Student: A tyrosine stands out on a helix of this target, a CopG-family ribbon-helix-helix protein from Rhodococcus koreensis.

The target sequence is MSWGDGCAHALDALAGRLDSDRAELIRLAARQLLANWRDLDQAVTEGIYRGDANRDLLIARNTRRRQTAAANRATHPPAARRAPSPQGNPFGKRHVFRFDEDTKRRLEELADEYGPRRMSALLRVGIRRLIENPAADEALAQARRVAAPPRTARVDVALDDERDCPGSG

The starting minibinder is SNLSEAQLRQFERFARDFARRNRRYSMIYRFFRDVLEEFQRRYGYRLSSLDMYRMYEIALRIFREFQ

A model of the two together, with the target as the first chain:
């Protein structure tokens, strides 16, 4: 079974449909997450624990591949020692997005509720909810009518990783 | 996986008892965190991430029953 489309791909598809871009949509997703976080508690919690399980399944699969390779080497004289390389990067590419300072602070405070390094997991849930929202166009139009404060804060996000960072599992 | 089905049923009974004693949870994250900590403290099982996800699914059903 394939992974299916990642958040980055689905976000780009939504941006095309709404005549928008990733940055505008992730800011909208963050606004809705912060406004409705109690209603999203189950989705965030499930995303964290399912992501941790998926990461460990990927690591176990890569370990079995390395063990098979080592067993094959054990049936033949070793030619040279080589270091195992990382297999199947479990962490997606990270992207930098700009938010106003208050939004970044609120996101960090909410992420701390779920533990260290959960910002990407939170934002991925927000993005998925936006992608699935049949009223996303109305939400975007409403957001565009509101004056926005300066976007001076940077947030580093892994859009395509169901885990937040190395060691978080 | 590391937990047997019998151990998962043990967790289910534990979580139900925990929920009966602690009716004030409004967040599944906090409910599951607390019940998991007590379960590990009492029984000491080594839990994989898959075990924790299966336990989360059990805890979610129970959490919903008590809302």
């Amino acid at each position: 079974m394939s992974w299916g489309d990642g958040c980055a791909h689905a976000l780009d598809a939504l941006a095309g449909r709404l005549d928008s871009d990733r940055a505008e949509l992730i800011r909208l997703a963050a606004r809705q997450l912060l406004a409705n976080w109690r209603d999203l508690d189950q989705a965030v919690t499930e995303g964290i624990y399912r992501g941790d399980a998926n990461r460990d399944l990927l690591i176990a699969r890569n370990t079995r591949r390395r063990q098979t390779a080592a067993a094959n080497r054990a049936t033949h004289p070793p030619a040279a020692r080589r270091a195992p390389s990382p297999q199947g990067n479990p962490f997606g590419k990270r992207h930098v997005f700009r938010f106003d300072e208050d939004t970044k602070r609120r996101l960090e405070e909410l992420a701390d509720e779920y533990g260290p390094r959960r910002m990407s997991a939170l934002l991925r849930v927000g993005i998925r909810r936006l992608i699935e929202n049949p009223a996303a166009d109305e939400a975007l139009a409403q957001a565009r009518r509101v004056a926005a404060p300066p976007r001076t804060a940077r947030v580093d996000v892994a859009l395509d990783d169901e885990r937040d960072c190395p060691g978080s599992g | 996986s590391n937990l047997s089905e019998a151990q998962l049923r043990q967790f289910e009974r534990f979580a139900r008892d925990f929920a009966r004693r602690n009716r004030r949870y409004s967040m599944i994250y906090r409910f599951f965190r607390d019940v998991l900590e007590e379960f590990q403290r009492r029984y000491g099982y080594r839990l994989s991430s898959l075990d924790m996800y299966r336990m989360y699914e059990i805890a979610l059903r129970i959490f919903r029953e008590f809302q």

Tutor: That is target Tyr49. The structures and binding effects we discuss are computed, so however believable, none is a measurement.

Student: Binder Phe32 packs against that tyrosine, and binder Tyr53 against both it and target Arg50. With Phe32 to Arg and Tyr53 to Trp, does the variant hold on more tightly?

Tutor: Seemingly not; its predicted grip loosens sharply, leaving no reliable pose. Added charge or bulk may disturb the packing around target Tyr49.

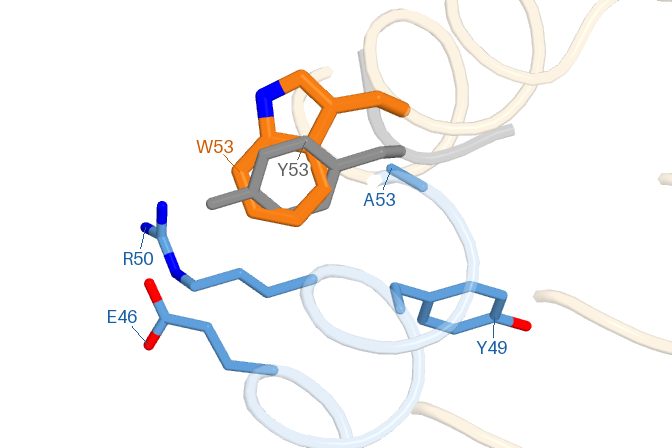
Binder Tyr53 to Trp near target Tyr49 and Arg50, with old side chains gray, new ones orange and target residues blue. In every panel, a dashed line is a polar contact in that particular model; a bond that most other predictions lack is treated as absent in the text.

Student: Binder Ile28 touches target Asp41 and Gln42, and binder Arg64 hydrogen-bonds to that glutamine. With Ile28 to Thr and Arg64 to Glu, do we lose affinity?

Tutor: Yes, predicted affinity plummets, and placement becomes uncertain. Reduced packing or added negative charge near an acidic surface could be responsible.

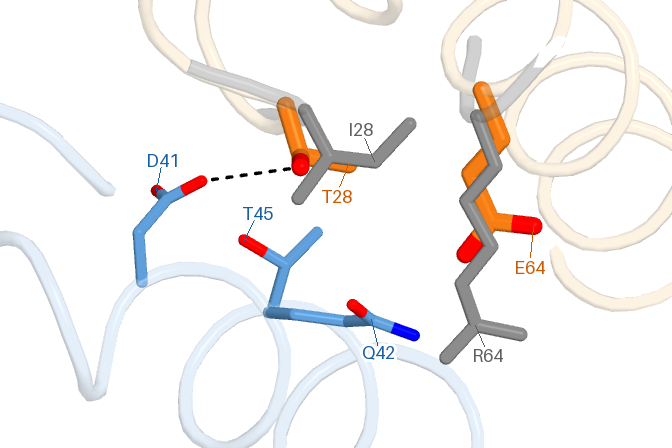
Binder Ile28 to Thr and Arg64 to Glu near target Asp41, Gln42 and Thr45.

Student: Binder loop residue Met27 rests on target Trp37 and Asp41. Would Met27 to Pro with Arg64 to Lys make a stronger or weaker candidate?

Tutor: Weaker, the prediction suggests. Lysine keeps the bond to target Gln42, and binder Tyr56 gains target Tyr49. But proline misses target Trp37 and binder Ile28 loses target Gln42, perhaps because the loop stiffens.

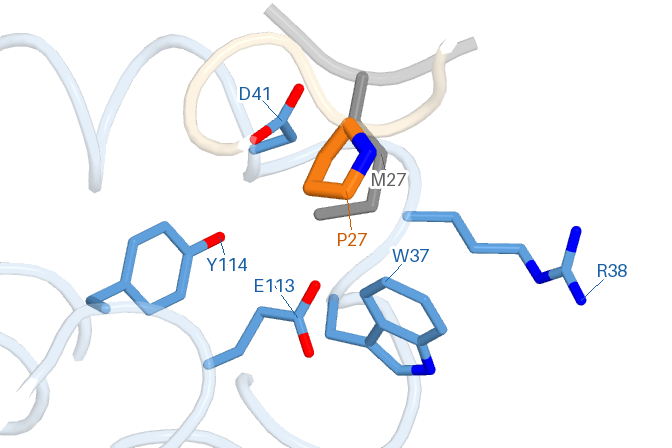
Binder Met27 to Pro near target Trp37 and Asp41.

Student: Binder Arg30 forms a salt bridge with target Glu113. Does Arg30 to Tyr with Met27 to Asn improve on the working design?

Tutor: No, computed binding declines steeply, without a convincing arrangement. Removing both a charge pair and a greasy contact may be too much.

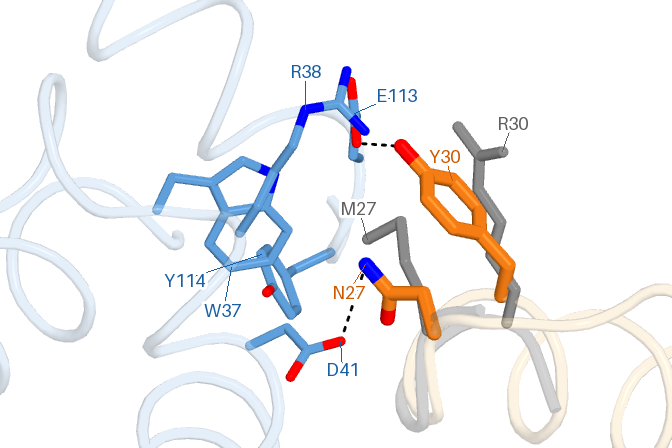
Binder Met27 to Asn and Arg30 to Tyr near target Trp37, Asp41 and Glu113.

Student: Binder Leu60 packs against target Gln42. Do Leu60 to Lys and Tyr53 to Phe tighten the hold?

Tutor: Apparently not; the modelled grip loosens. Phenylalanine retains the ring's contacts, and lysine adds a salt bridge to target Glu46. However, binder Glu57 now lies near that glutamate, so repulsion or the missing hydroxyl may outweigh the gain.

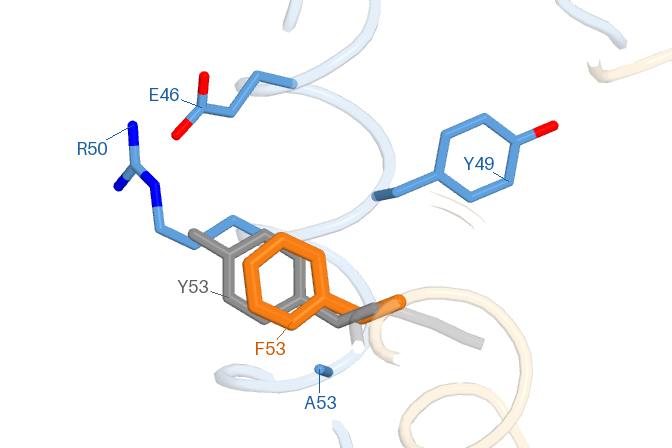
Binder Tyr53 to Phe near target Glu46, Tyr49 and Arg50.

Student: If we pair Tyr53 to Phe with Phe32 to Trp, both beside target Tyr49, do we lose affinity?

Tutor: Yes, expected affinity falls drastically, with no dependable pose. Binder Phe53 allowed one in the previous variant, so I suspect tryptophan's bulk.

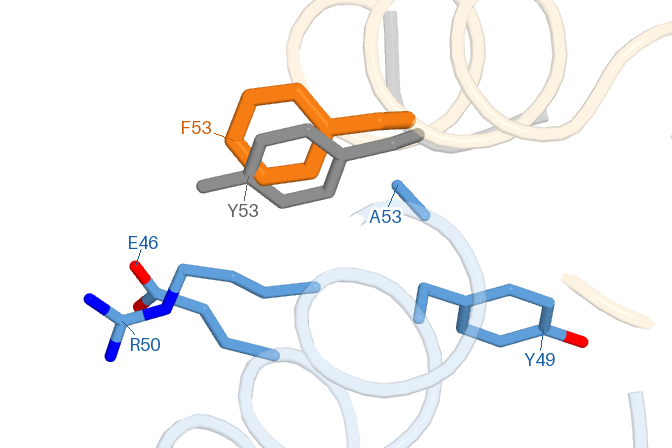
Binder Tyr53 to Phe, overlaid on the earlier pose, near target Tyr49 and Arg50.

Student: Binder loop residue Ser26 only grazes target Arg38. Is Ser26 to Gln with Tyr53 to Glu stronger or weaker?

Tutor: Much weaker, by prediction, and its position is unresolved. Glutamate lacks the ring's packing surface and might repel target Glu46.

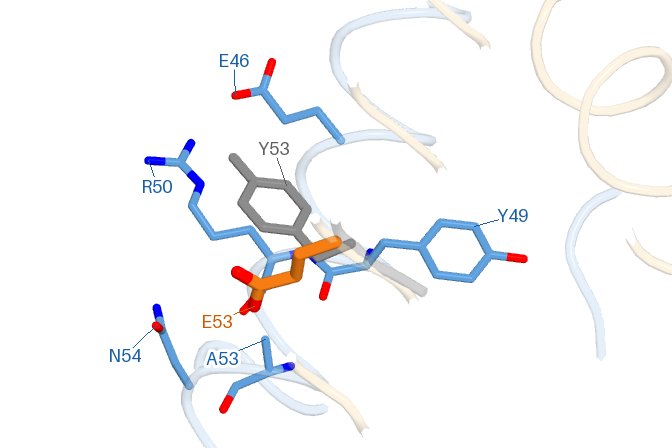
Binder Tyr53 to Glu, overlaid on the earlier pose, near target Glu46, Tyr49 and Arg50.

Student: Compared with the working design, does Arg30 to Ser with Tyr53 to Ser improve binding?

Tutor: No, predicted binding declines severely, and no trustworthy complex emerges. Serines are probably too short to replace either the salt bridge or the ring.

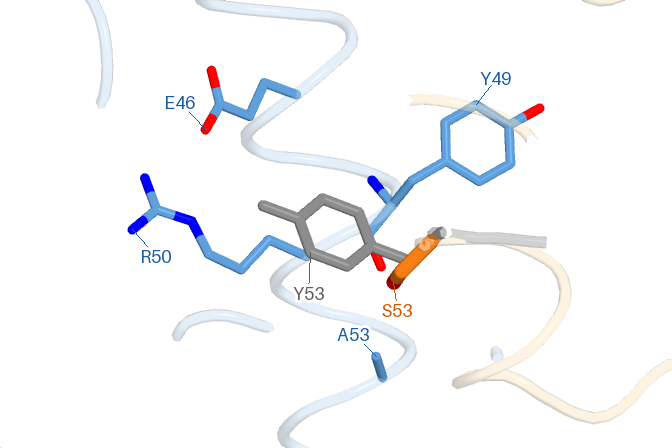
Binder Tyr53 to Ser, overlaid on the earlier pose, near target Tyr49 and Arg50.

Student: Binder Tyr56 packs on target Thr45 and Glu46 and hydrogen-bonds to the backbone of target Gln42. Do Tyr53 to His and Tyr56 to Asp give a firmer grip?

Tutor: Seemingly not; the computed grip is far looser and the pose unclear. Both side chains shrink, and aspartate would bring negative charge toward target Glu46.

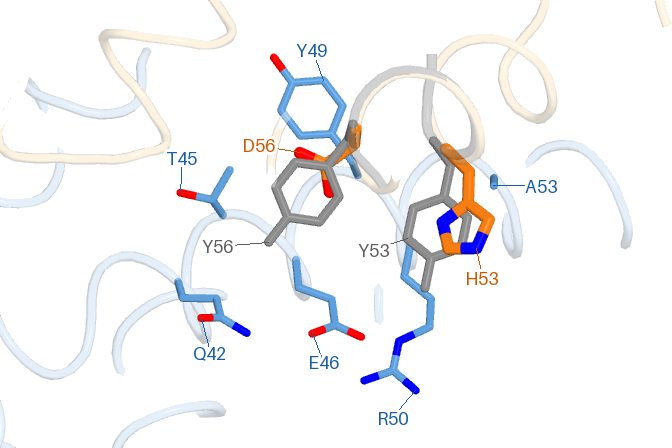
Binder Tyr53 to His and Tyr56 to Asp, overlaid on the earlier pose, near target Thr45, Glu46 and Tyr49.

Student: Binder Ser49 touches target Asp52 and hydrogen-bonds to target Asp56. Does Ser49 to Gly with Met27 to Arg cost affinity?

Tutor: No, we gain predicted affinity, and this becomes the working design. Arginine keeps methionine's packing and adds salt bridges to target Asp41 and Glu113, while glycine bonds to target Asp56 through its backbone. Binder Tyr53 also reaches target Ala53, and binder Tyr29's backbone bonds to target Asp41. Charge pairing and a closer fit could both contribute.

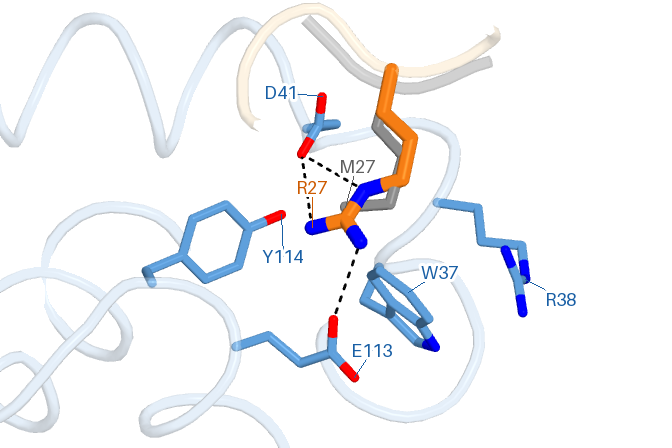
Binder Met27 to Arg near target Trp37, Asp41 and Glu113.

Student: Binder Tyr29 also packs on target Thr45 and Tyr114, bonding to the latter's backbone. Binder Tyr53 now hydrogen-bonds to target Glu46 and Arg50. Would Tyr29 to Asp with Tyr53 to Arg be stronger or weaker?

Tutor: Far weaker, the modelling suggests, with no settled pose. Two rings disappear, and each replacement risks meeting a like charge, target Asp41 or Arg50.

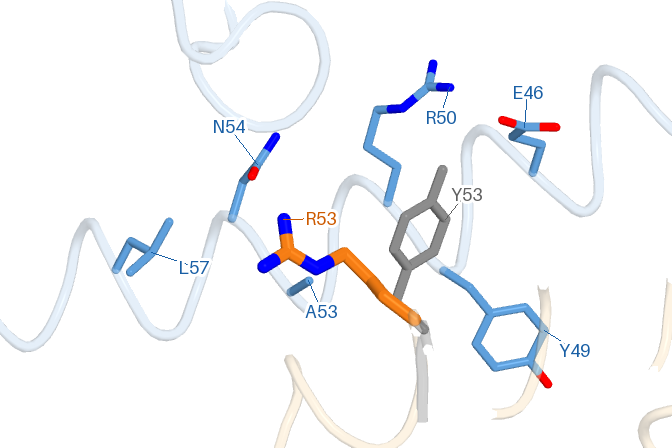
Binder Tyr53 to Arg, overlaid on the earlier pose, near target Glu46, Tyr49 and Arg50.

Student: Binder Gly49 sits by target Asp56, and binder Met52 against target Tyr49. Do Gly49 to Trp and Met52 to Trp improve binding?

Tutor: No, expected binding declines greatly, and the binder cannot be placed reliably. Two large rings probably crowd this close approach.

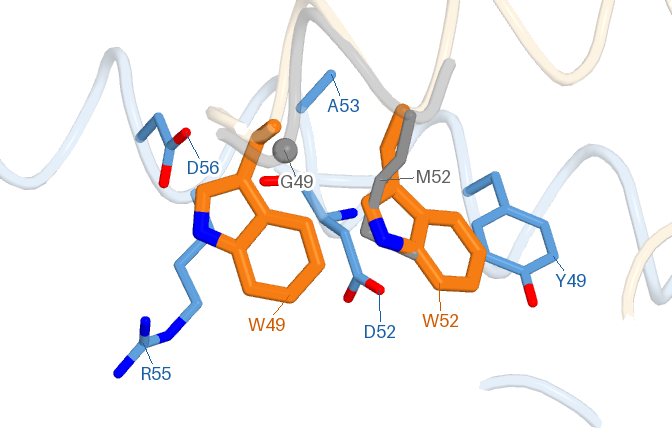
Binder Gly49 to Trp and Met52 to Trp, overlaid on the earlier pose, near target Tyr49, Asp52 and Asp56.

Student: Returning to the rings on target Tyr114 and Tyr49, does the variant with Tyr29 to His and Phe32 to Met hold more tightly?

Tutor: Seemingly yes, in the prediction, so both carry forward. Histidine keeps the packing, adds target Glu113, and bonds to that residue's backbone instead of target Tyr114's. Methionine still meets target Tyr49. Binder Arg27 gains a bond to target Tyr114, though binder Tyr53 loses target Ala53. A smaller ring and a flexible chain may settle in more easily.

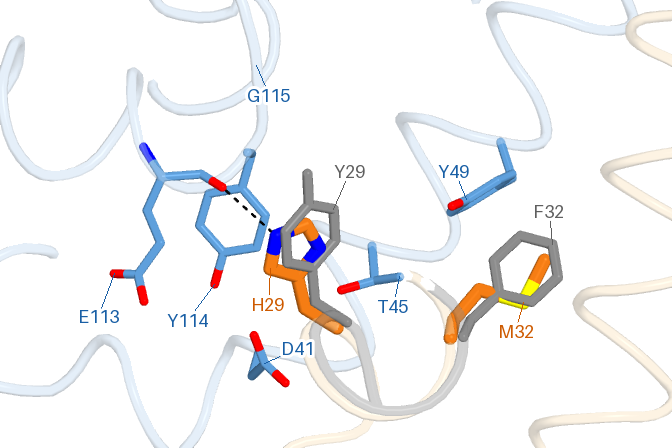
Binder Tyr29 to His and Phe32 to Met near target Tyr49, Glu113 and Tyr114.

Student: Binder Arg27 has those salt bridges, while binder Leu50 just brushes target Ala53 and Asp56. With Arg27 to Leu and Leu50 to Val, do we lose affinity?

Tutor: No, computed affinity rises, and we keep both. Leucine gives up the bridges but packs on target Trp37, Arg38 and Asp41, while valine meets target Ala53 and Leu57. Binder Ile28 adds target Thr45, and binder His29 trades its bond to target Glu113's backbone for bonds to the target Asp41 and Glu113 side chains. Better packing and those bonds plausibly compensate.

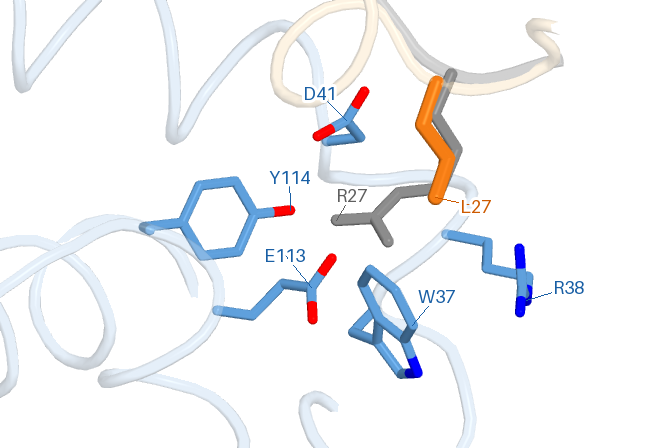
Binder Arg27 to Leu near target Trp37, Arg38 and Asp41.

Student: Binder Leu27 and Ile28 now cover that patch from target Trp37 to Thr45. Is Leu27 to Tyr with Ile28 to Arg a stronger or weaker candidate?

Tutor: Much weaker, it seems, with no credible predicted pose. Both replacements are larger and may not fit.

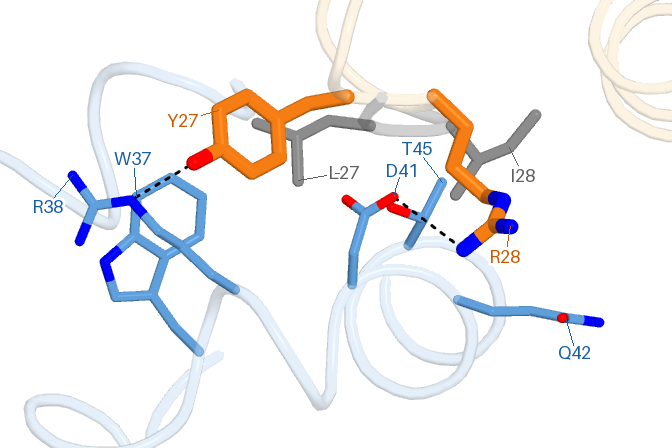
Binder Leu27 to Tyr and Ile28 to Arg near target Trp37, Asp41 and Gln42.

Student: Binder Leu8, in the first helix, has no lasting target contact, and binder Arg64 still bonds to target Gln42. Does Leu8 to Phe with Arg64 to Lys improve binding?

Tutor: No, predicted binding is on a par, so the working design stays. Phenylalanine makes no steady contact either, and lysine preserves the bond. That points to proline as the likelier problem in the earlier Lys64 variant.

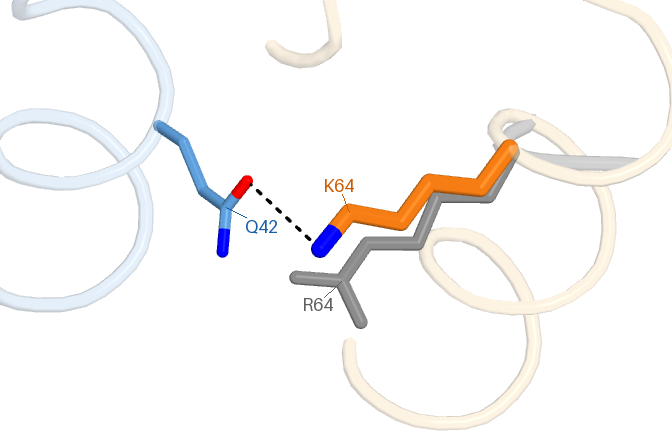
Binder Arg64 to Lys near target Gln42.

Student: Which design is best overall?

Tutor: The one carrying Leu27, His29, Met32, Gly49 and Val50, predicted to bind far better than the start, with a confidently modelled interface.

Its sequence is SNLSEAQLRQFERFARDFARRNRRYSLIHRFMRDVLEEFQRRYGYRLSGVDMYRMYEIALRIFREFQ

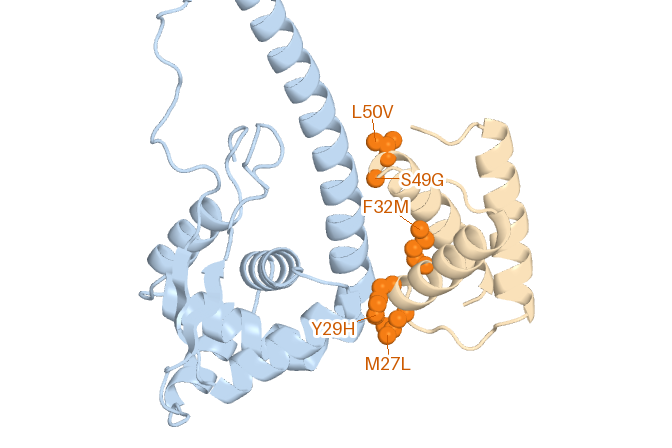
The final complex, with the target pale blue, the binder pale orange and changed side chains as orange spheres.

Student: What does this target want from a binder?

Tutor: Since substitutions come in pairs, individual credit is uncertain. The predictions favor binder Met32, Met52, Tyr53 and Tyr56 packed around target Tyr49, with binder Tyr53 also hydrogen-bonding to target Glu46 and Arg50. Toward target Trp37 and Asp41, they favor medium-sized hydrophobic Leu27 and Ile28, followed by hydrogen-bonding His29 and positive Arg30 facing target Glu113. Tiny Gly49 and compact Val50 suit the end near target Asp56 and Leu57, while Leu60 and either Arg64 or Lys64 meet target Gln42.

They disfavor variants with extra bulk at binder positions 28, 32, 49 or 52, proline at 27, or acids facing the target's acidic surface. Every variant replacing binder Tyr53 is predicted to bind worse, so keeping it is the safer choice.